# Designing a minibinder against a 2-oxoglutarate dehydrogenase E1 domain protein

This site asks a binder to cover greasy side chains while accommodating the charged ones beside them. The target's Phe88, Tyr89 and Pro92 offer nonpolar surface along a helical stretch, but Lys82, Arg93 and Glu95 lie close by, and burying a charge without a partner is costly. The target is a 2-oxoglutarate dehydrogenase E1 component/KDG C-terminal domain-containing protein from Bilateria, possibly just one domain of it.

Target sequence: MFQRIIPDSSVASQSPQNVKKVIFCSGKVYYDLKKAREDRKLENDITITRVEQISPFPYDLIKSECAKYPNAQLSWAQEEHKNQGPWFYVQPRFETALTGSRDVVYVGRPTAASPATGSKAQHLKELSHLLDDAMAL

Starting binder sequence: SEEELAELIEREMRKLSKAILKFELKLEEKVENGEEDAREFFDREFLKHLDYLQRHIPKEVFPPVFALFESQMEILYQFFFEN

The binder has 83 residues and meets the target with its first and third helices. Each round alters the working design, meaning the best so far, and is judged against it. All structures and outcomes here are computed predictions, and none is a laboratory measurement.

Round 1. Glu10Asp and Lys18Arg enter together in the binder's first helix. Glu10 forms a salt bridge with the target's Lys82, hydrogen-bonds to Thr111 and rests against Phe88, while Lys18 only grazes the target's Pro92 and Glu95. The pair probably improves predicted binding, and both are carried forward. Asp10 keeps the salt bridge, the hydrogen bond and the Phe88 contact, and Arg18 makes a salt bridge with Glu95. That new charge pair may help, but this round cannot divide the credit.

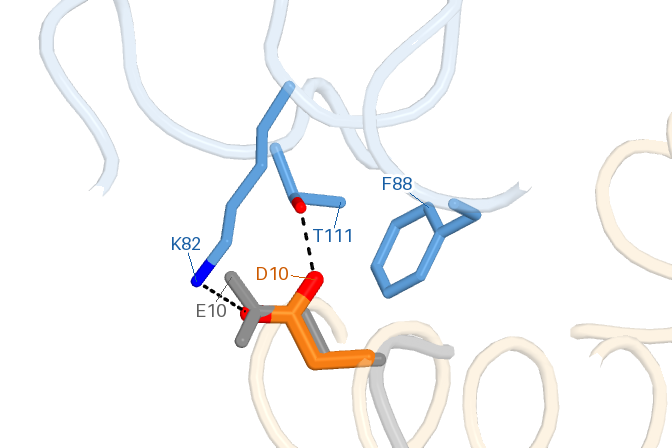
Glu10Asp beside the target's Lys82, Phe88 and Thr111, with the old side chain gray, the new one orange and target residues blue. The close-ups each come from a single predicted structure, whose polar contacts are dashed; the discussion ignores those that don't recur across predictions.

Round 2. Ser17Gly removes a first-helix side chain that lies against the target's Phe88 and hydrogen-bonds to its backbone. The substitution seems to diminish predicted affinity sharply and is dropped. Gly17 hardly reaches Phe88 or Pro92. Losing a small, snugly placed hydroxyl is a likely cause, and glycine's flexibility may also weaken the helix.

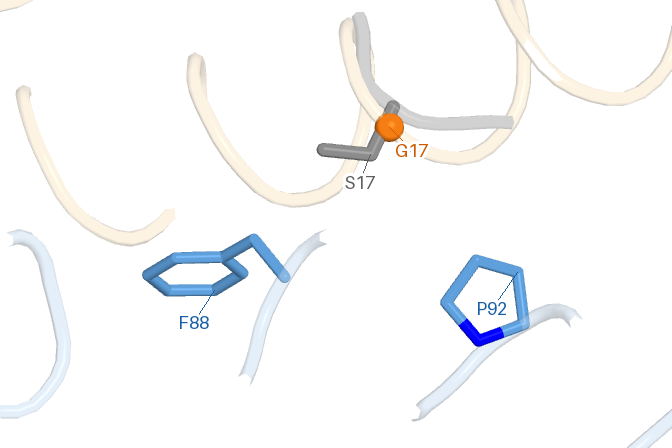
Ser17Gly with the target's Phe88 and Pro92.

Round 3. Leu25Phe changes a residue farther along the first helix that has no consistent contact with the target. This binder is predicted to bind more strongly and becomes the working design. Phe25 settles against the target's Thr96. The larger ring presumably spans a gap that leucine leaves open, extending the interface.

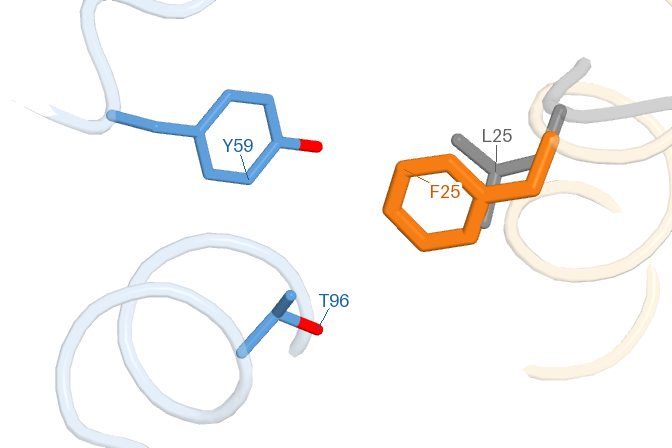
Leu25Phe near the target's Tyr59 and Thr96.

Round 4. Leu21Met replaces a first-helix leucine that sits against the target's Pro92 and Arg93. It probably makes no difference to modelled binding, so leucine stays. Met21 touches the same residues. Both side chains are nonpolar and similar in volume, which likely suits the proline ring and the hydrocarbon stem of the arginine.

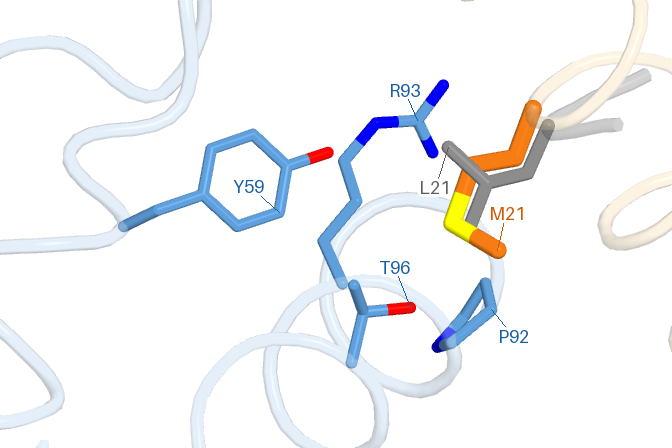
Leu21Met among the target's Tyr59, Pro92, Arg93 and Thr96.

Round 5. Ile9Ser alters a residue early in the first helix that nestles against Thr111 and Ala113 in a target loop. Predicted affinity seems to fall steeply, and the substitution is discarded. Ser9 merely brushes Thr111. Elsewhere, the binder's Ala6 leaves Thr111, its Arg18 loses a hydrogen bond to the target's Gln91, and its Arg14 comes near the like-charged Lys82. Isoleucine's nonpolar bulk apparently seats this end of the helix.

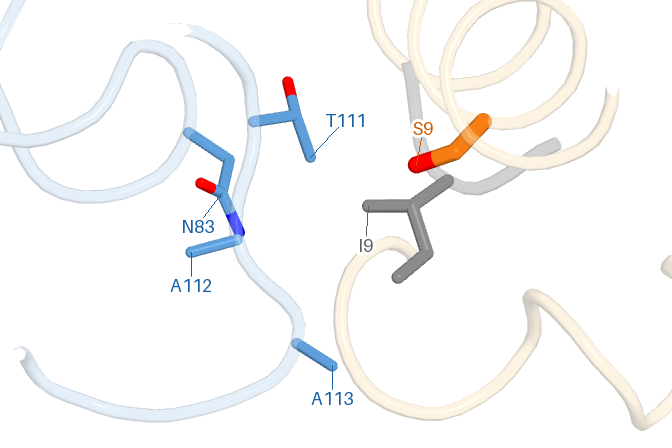
Ile9Ser with the target's Asn83, Thr111, Ala112 and Ala113.

Round 6. Leu21Tyr puts an aromatic ring where the binder's leucine meets the target's Pro92 and Arg93. This binder is expected to bind far more weakly than the working design, which stands. Tyr21 keeps those contacts and adds hydrogen bonds to the target's Tyr59 and Thr96, but the binder's Ser17 loses its hydrogen bond to the target's Phe88, and Leu68 loses touch with that residue. The ring may shift the binder out of position, a reminder to look beyond the substituted residue.

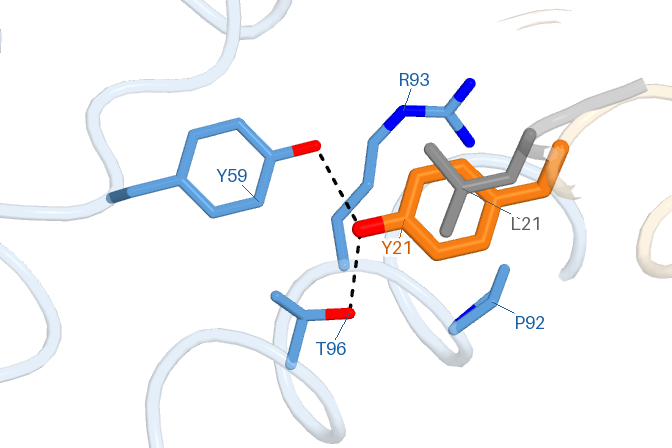
Leu21Tyr with the target's Tyr59, Pro92, Arg93 and Thr96.

Round 7. Leu21Ile is combined with Gln72Glu in the third helix. Leu21 contacts the target's Pro92 and Arg93, and Gln72 leans on its Tyr89. Together they probably impair predicted binding severely, and neither is kept.  Both new residues retain those contacts, Glu72 adds a salt bridge with Arg93, and the binder's Ile75 reaches the target's Ser55. However, the binder's Ser17 and Leu68 no longer press against Phe88, Arg18 loses its bond to Gln91, and Arg14 approaches Lys82. Isoleucine's branching near the backbone or the added charge could disturb the fit, and the two cannot be separated here.

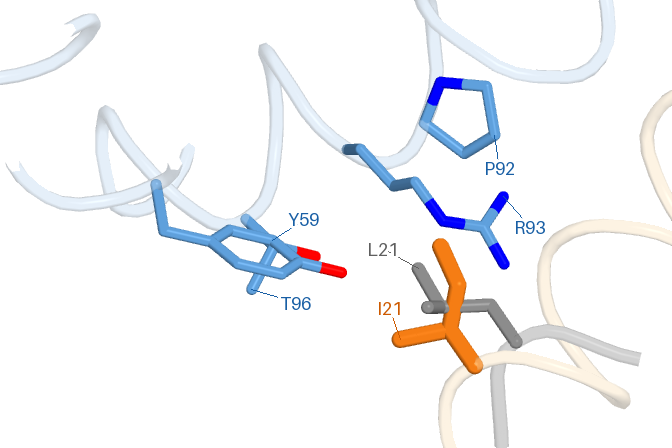
Leu21Ile surrounded by the target's Tyr59, Pro92, Arg93 and Thr96.

Round 8. Ser17Ile and Phe25Tyr arrive together. The binder's Ser17 touches the target's Phe88 and bonds to its backbone, while Phe25 lies against Thr96. The pair seems to reduce predicted affinity greatly and is set aside. The binder has no reliable modelled placement, so there are no new contacts to read. Isoleucine lacks serine's hydroxyl and may crowd Phe88, but the tyrosine could also be responsible.

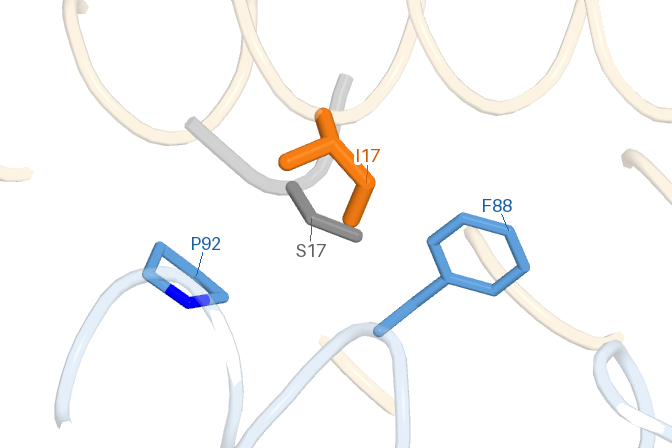
Ser17Ile next to the target's Phe88 and Pro92.

Round 9. Phe79Gln replaces a ring near the end of the third helix that rests on Pro56 in a target loop. This binder is computed to bind more strongly and takes over as the working design. Gln79 maintains the Pro56 contact and hydrogen-bonds to the target's Ser55. The bond is an appealing explanation, but the gain may simply come from removing a bulky phenyl ring that fits this spot poorly.

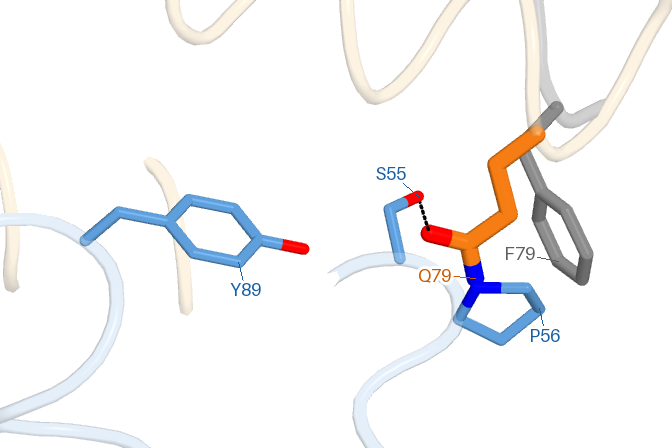
Phe79Gln with the target's Ser55, Pro56 and Tyr89.

Round 10. Gln79His exchanges the binder glutamine that bonds to the target's Ser55 and touches Pro56. It probably leaves predicted binding unchanged, and glutamine remains. His79 contacts Pro56 without the hydrogen bond, which suggests that the bond is dispensable.

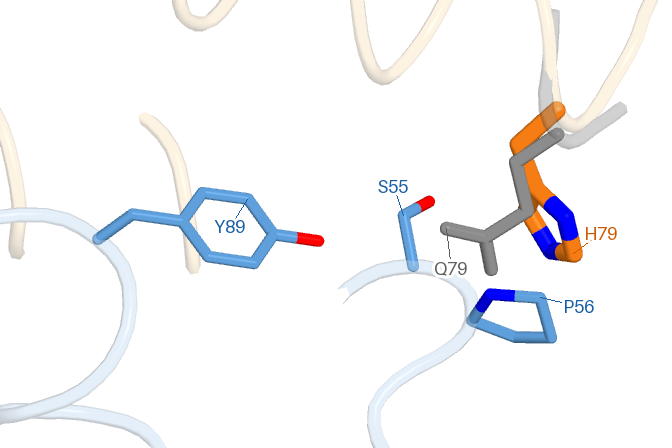
Gln79His beside the target's Ser55, Pro56 and Tyr89.

Round 11. Leu50Tyr falls in the binder's second helix, where leucine makes no lasting contact with the target. It seems to leave predicted affinity intact and is not adopted. Tyr50 also stays clear of the target, so the change presumably has little bearing on the interface.

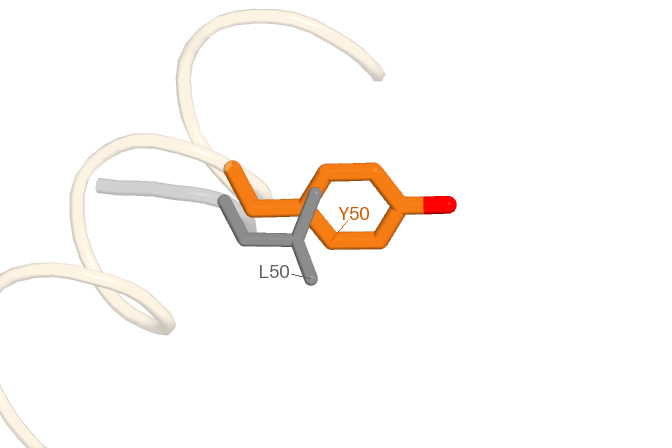
Leu50Tyr, with no target residue near enough to be drawn.

Round 12. Gln79Met swaps the binder's amide, which bonds to the target's Ser55 and lies by Pro56, for a nonpolar chain. This binder is predicted to bind about as strongly as the working design, which keeps glutamine. Met79 touches only Pro56. Since glutamine, histidine and methionine fare alike, a side chain smaller than phenylalanine may matter more here than polarity.

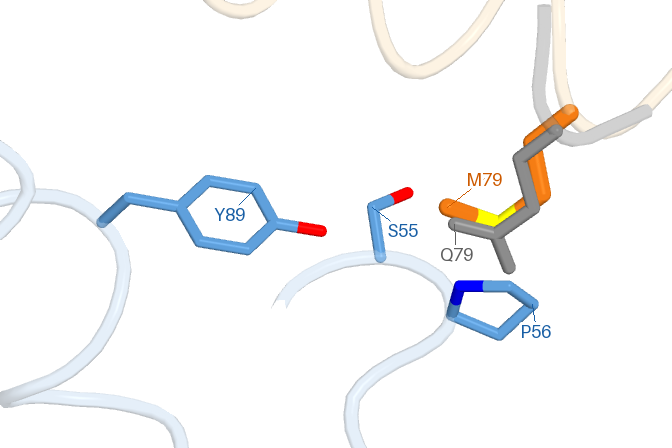
Gln79Met near the target's Ser55, Pro56 and Tyr89.

Round 13. Asp10Glu restores the binder's original acid, and Leu21Ala accompanies it. Asp10 pairs with the target's Lys82, bonds to Thr111 and touches Phe88, while Leu21 covers Pro92 and Arg93. The combination probably impairs modelled binding and is dropped. Glu10 preserves aspartate's interactions, but Ala21 reaches only Pro92, and the binder's Leu68 comes away from Phe88. Lost packing at position 21 is a plausible cause, although the longer acid may contribute.

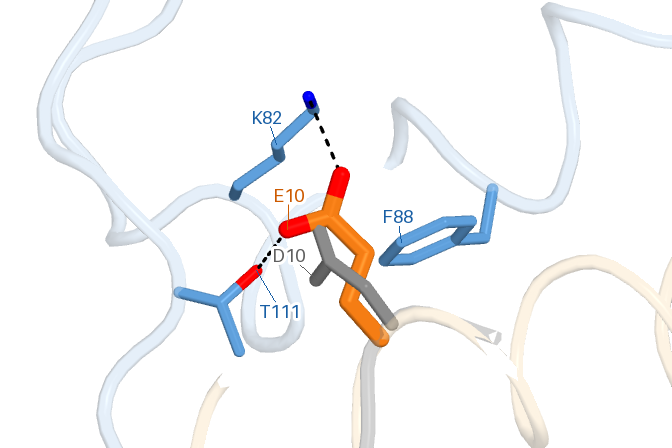
Asp10Glu with the target's Lys82, Phe88 and Thr111.

Round 14. Glu24Asp shortens the first-helix acid that forms a salt bridge with the target's Arg93. Predicted affinity seems to hold steady, and glutamate is retained. Asp24 still pairs with Arg93, and the binder's Phe25 gains contact with the target's Tyr59. The long, flexible arginine can presumably meet either acid.

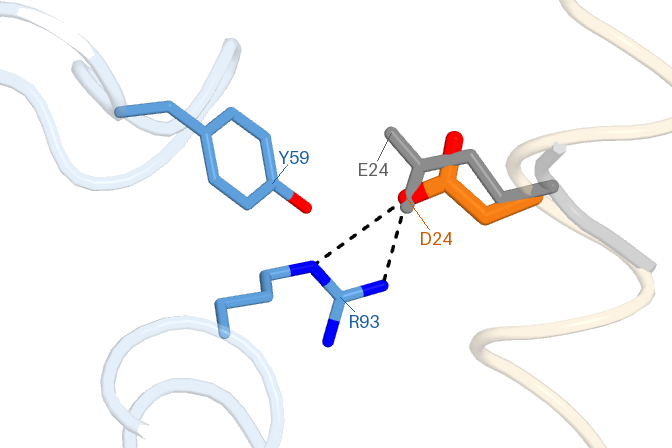
Glu24Asp with the target's Tyr59 and Arg93.

Round 15. Ile75Leu reshapes a third-helix side chain that lies against the target's Tyr89. This binder is expected to bind about as well as the working design, so isoleucine stays. Leu75 keeps Tyr89 and also touches the target's Ser55, with no evident benefit. Either isomer appears to give the tyrosine ring enough nonpolar surface.

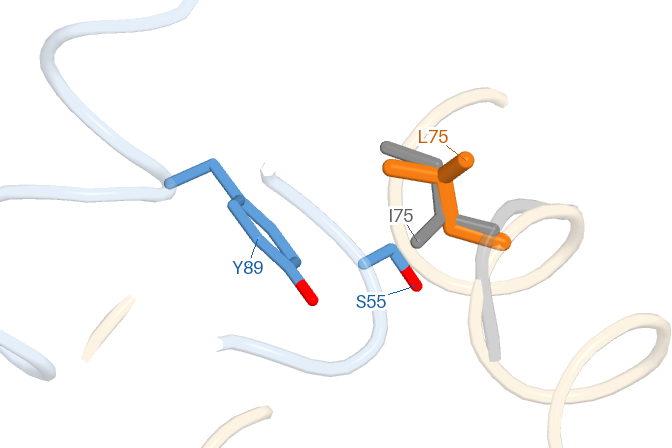
Ile75Leu beside the target's Ser55 and Tyr89.

Round 16. Glu24Tyr replaces the binder's salt-bridge partner for the target's Arg93 with an uncharged ring. It probably weakens predicted binding by a large margin and is rejected. Tyr24 only skims the target's Tyr59 and Arg93, and the binder's Arg14 loses contact with Phe88. Because aspartate is tolerated, the missing negative charge is the likely cause, perhaps compounded by the ring's bulk.

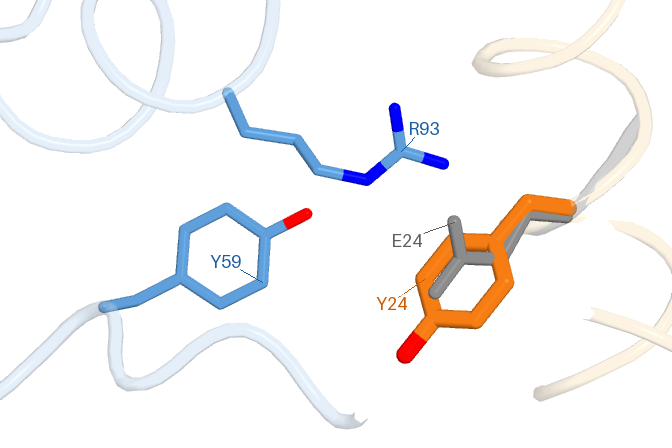
Glu24Tyr near the target's Tyr59 and Arg93.

The best design overall is the one from round 9, carrying Glu10Asp, Lys18Arg, Leu25Phe and Phe79Gln. It is predicted to bind far better than the starting design, and its interface is modelled with confidence.

Final binder sequence: SEEELAELIDREMRKLSRAILKFEFKLEEKVENGEEDAREFFDREFLKHLDYLQRHIPKEVFPPVFALFESQMEILYQQFFEN

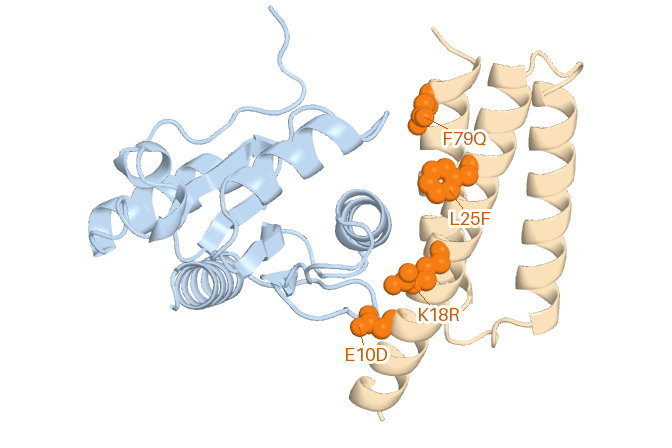
The final complex, with the target pale blue, the binder pale orange and side chains that differ from the start as orange spheres.

The predictions favor a binder whose first helix carries most of the interface. At one end, the binder's Leu5, Ala6 and Ile9 cover the target's Thr111 and Ala113, with nonpolar bulk preferred at position 9. In the middle, the target's Phe88 is enclosed by the binder's Asp10, Met13, Arg14, Ser17 and Leu68, and serine supplies a small hydrogen-bonding side chain at 17. Leucine or methionine at 21 suits the target's Pro92 and Arg93, and phenylalanine at 25 reaches Thr96.

The favored designs also answer the target's charges, with an acid at binder position 10 for Lys82, arginine at 18 for Glu95, and either acid at 24 for Arg93. On the third helix, Gln72 and isoleucine or leucine at 75 meet the target's Tyr89, while glutamine, histidine or methionine at 79 suits Pro56.

The predictions disfavor serine at binder position 9, glycine at 17, tyrosine at 21 or 24, and phenylalanine at 79. Isoleucine at 17 or 21, alanine at 21, tyrosine at 25 and glutamate at 72 are suspect, but appear only in paired substitutions. Above all, avoid gaining a local hydrogen bond or salt bridge at the expense of the fit around the target's Phe88.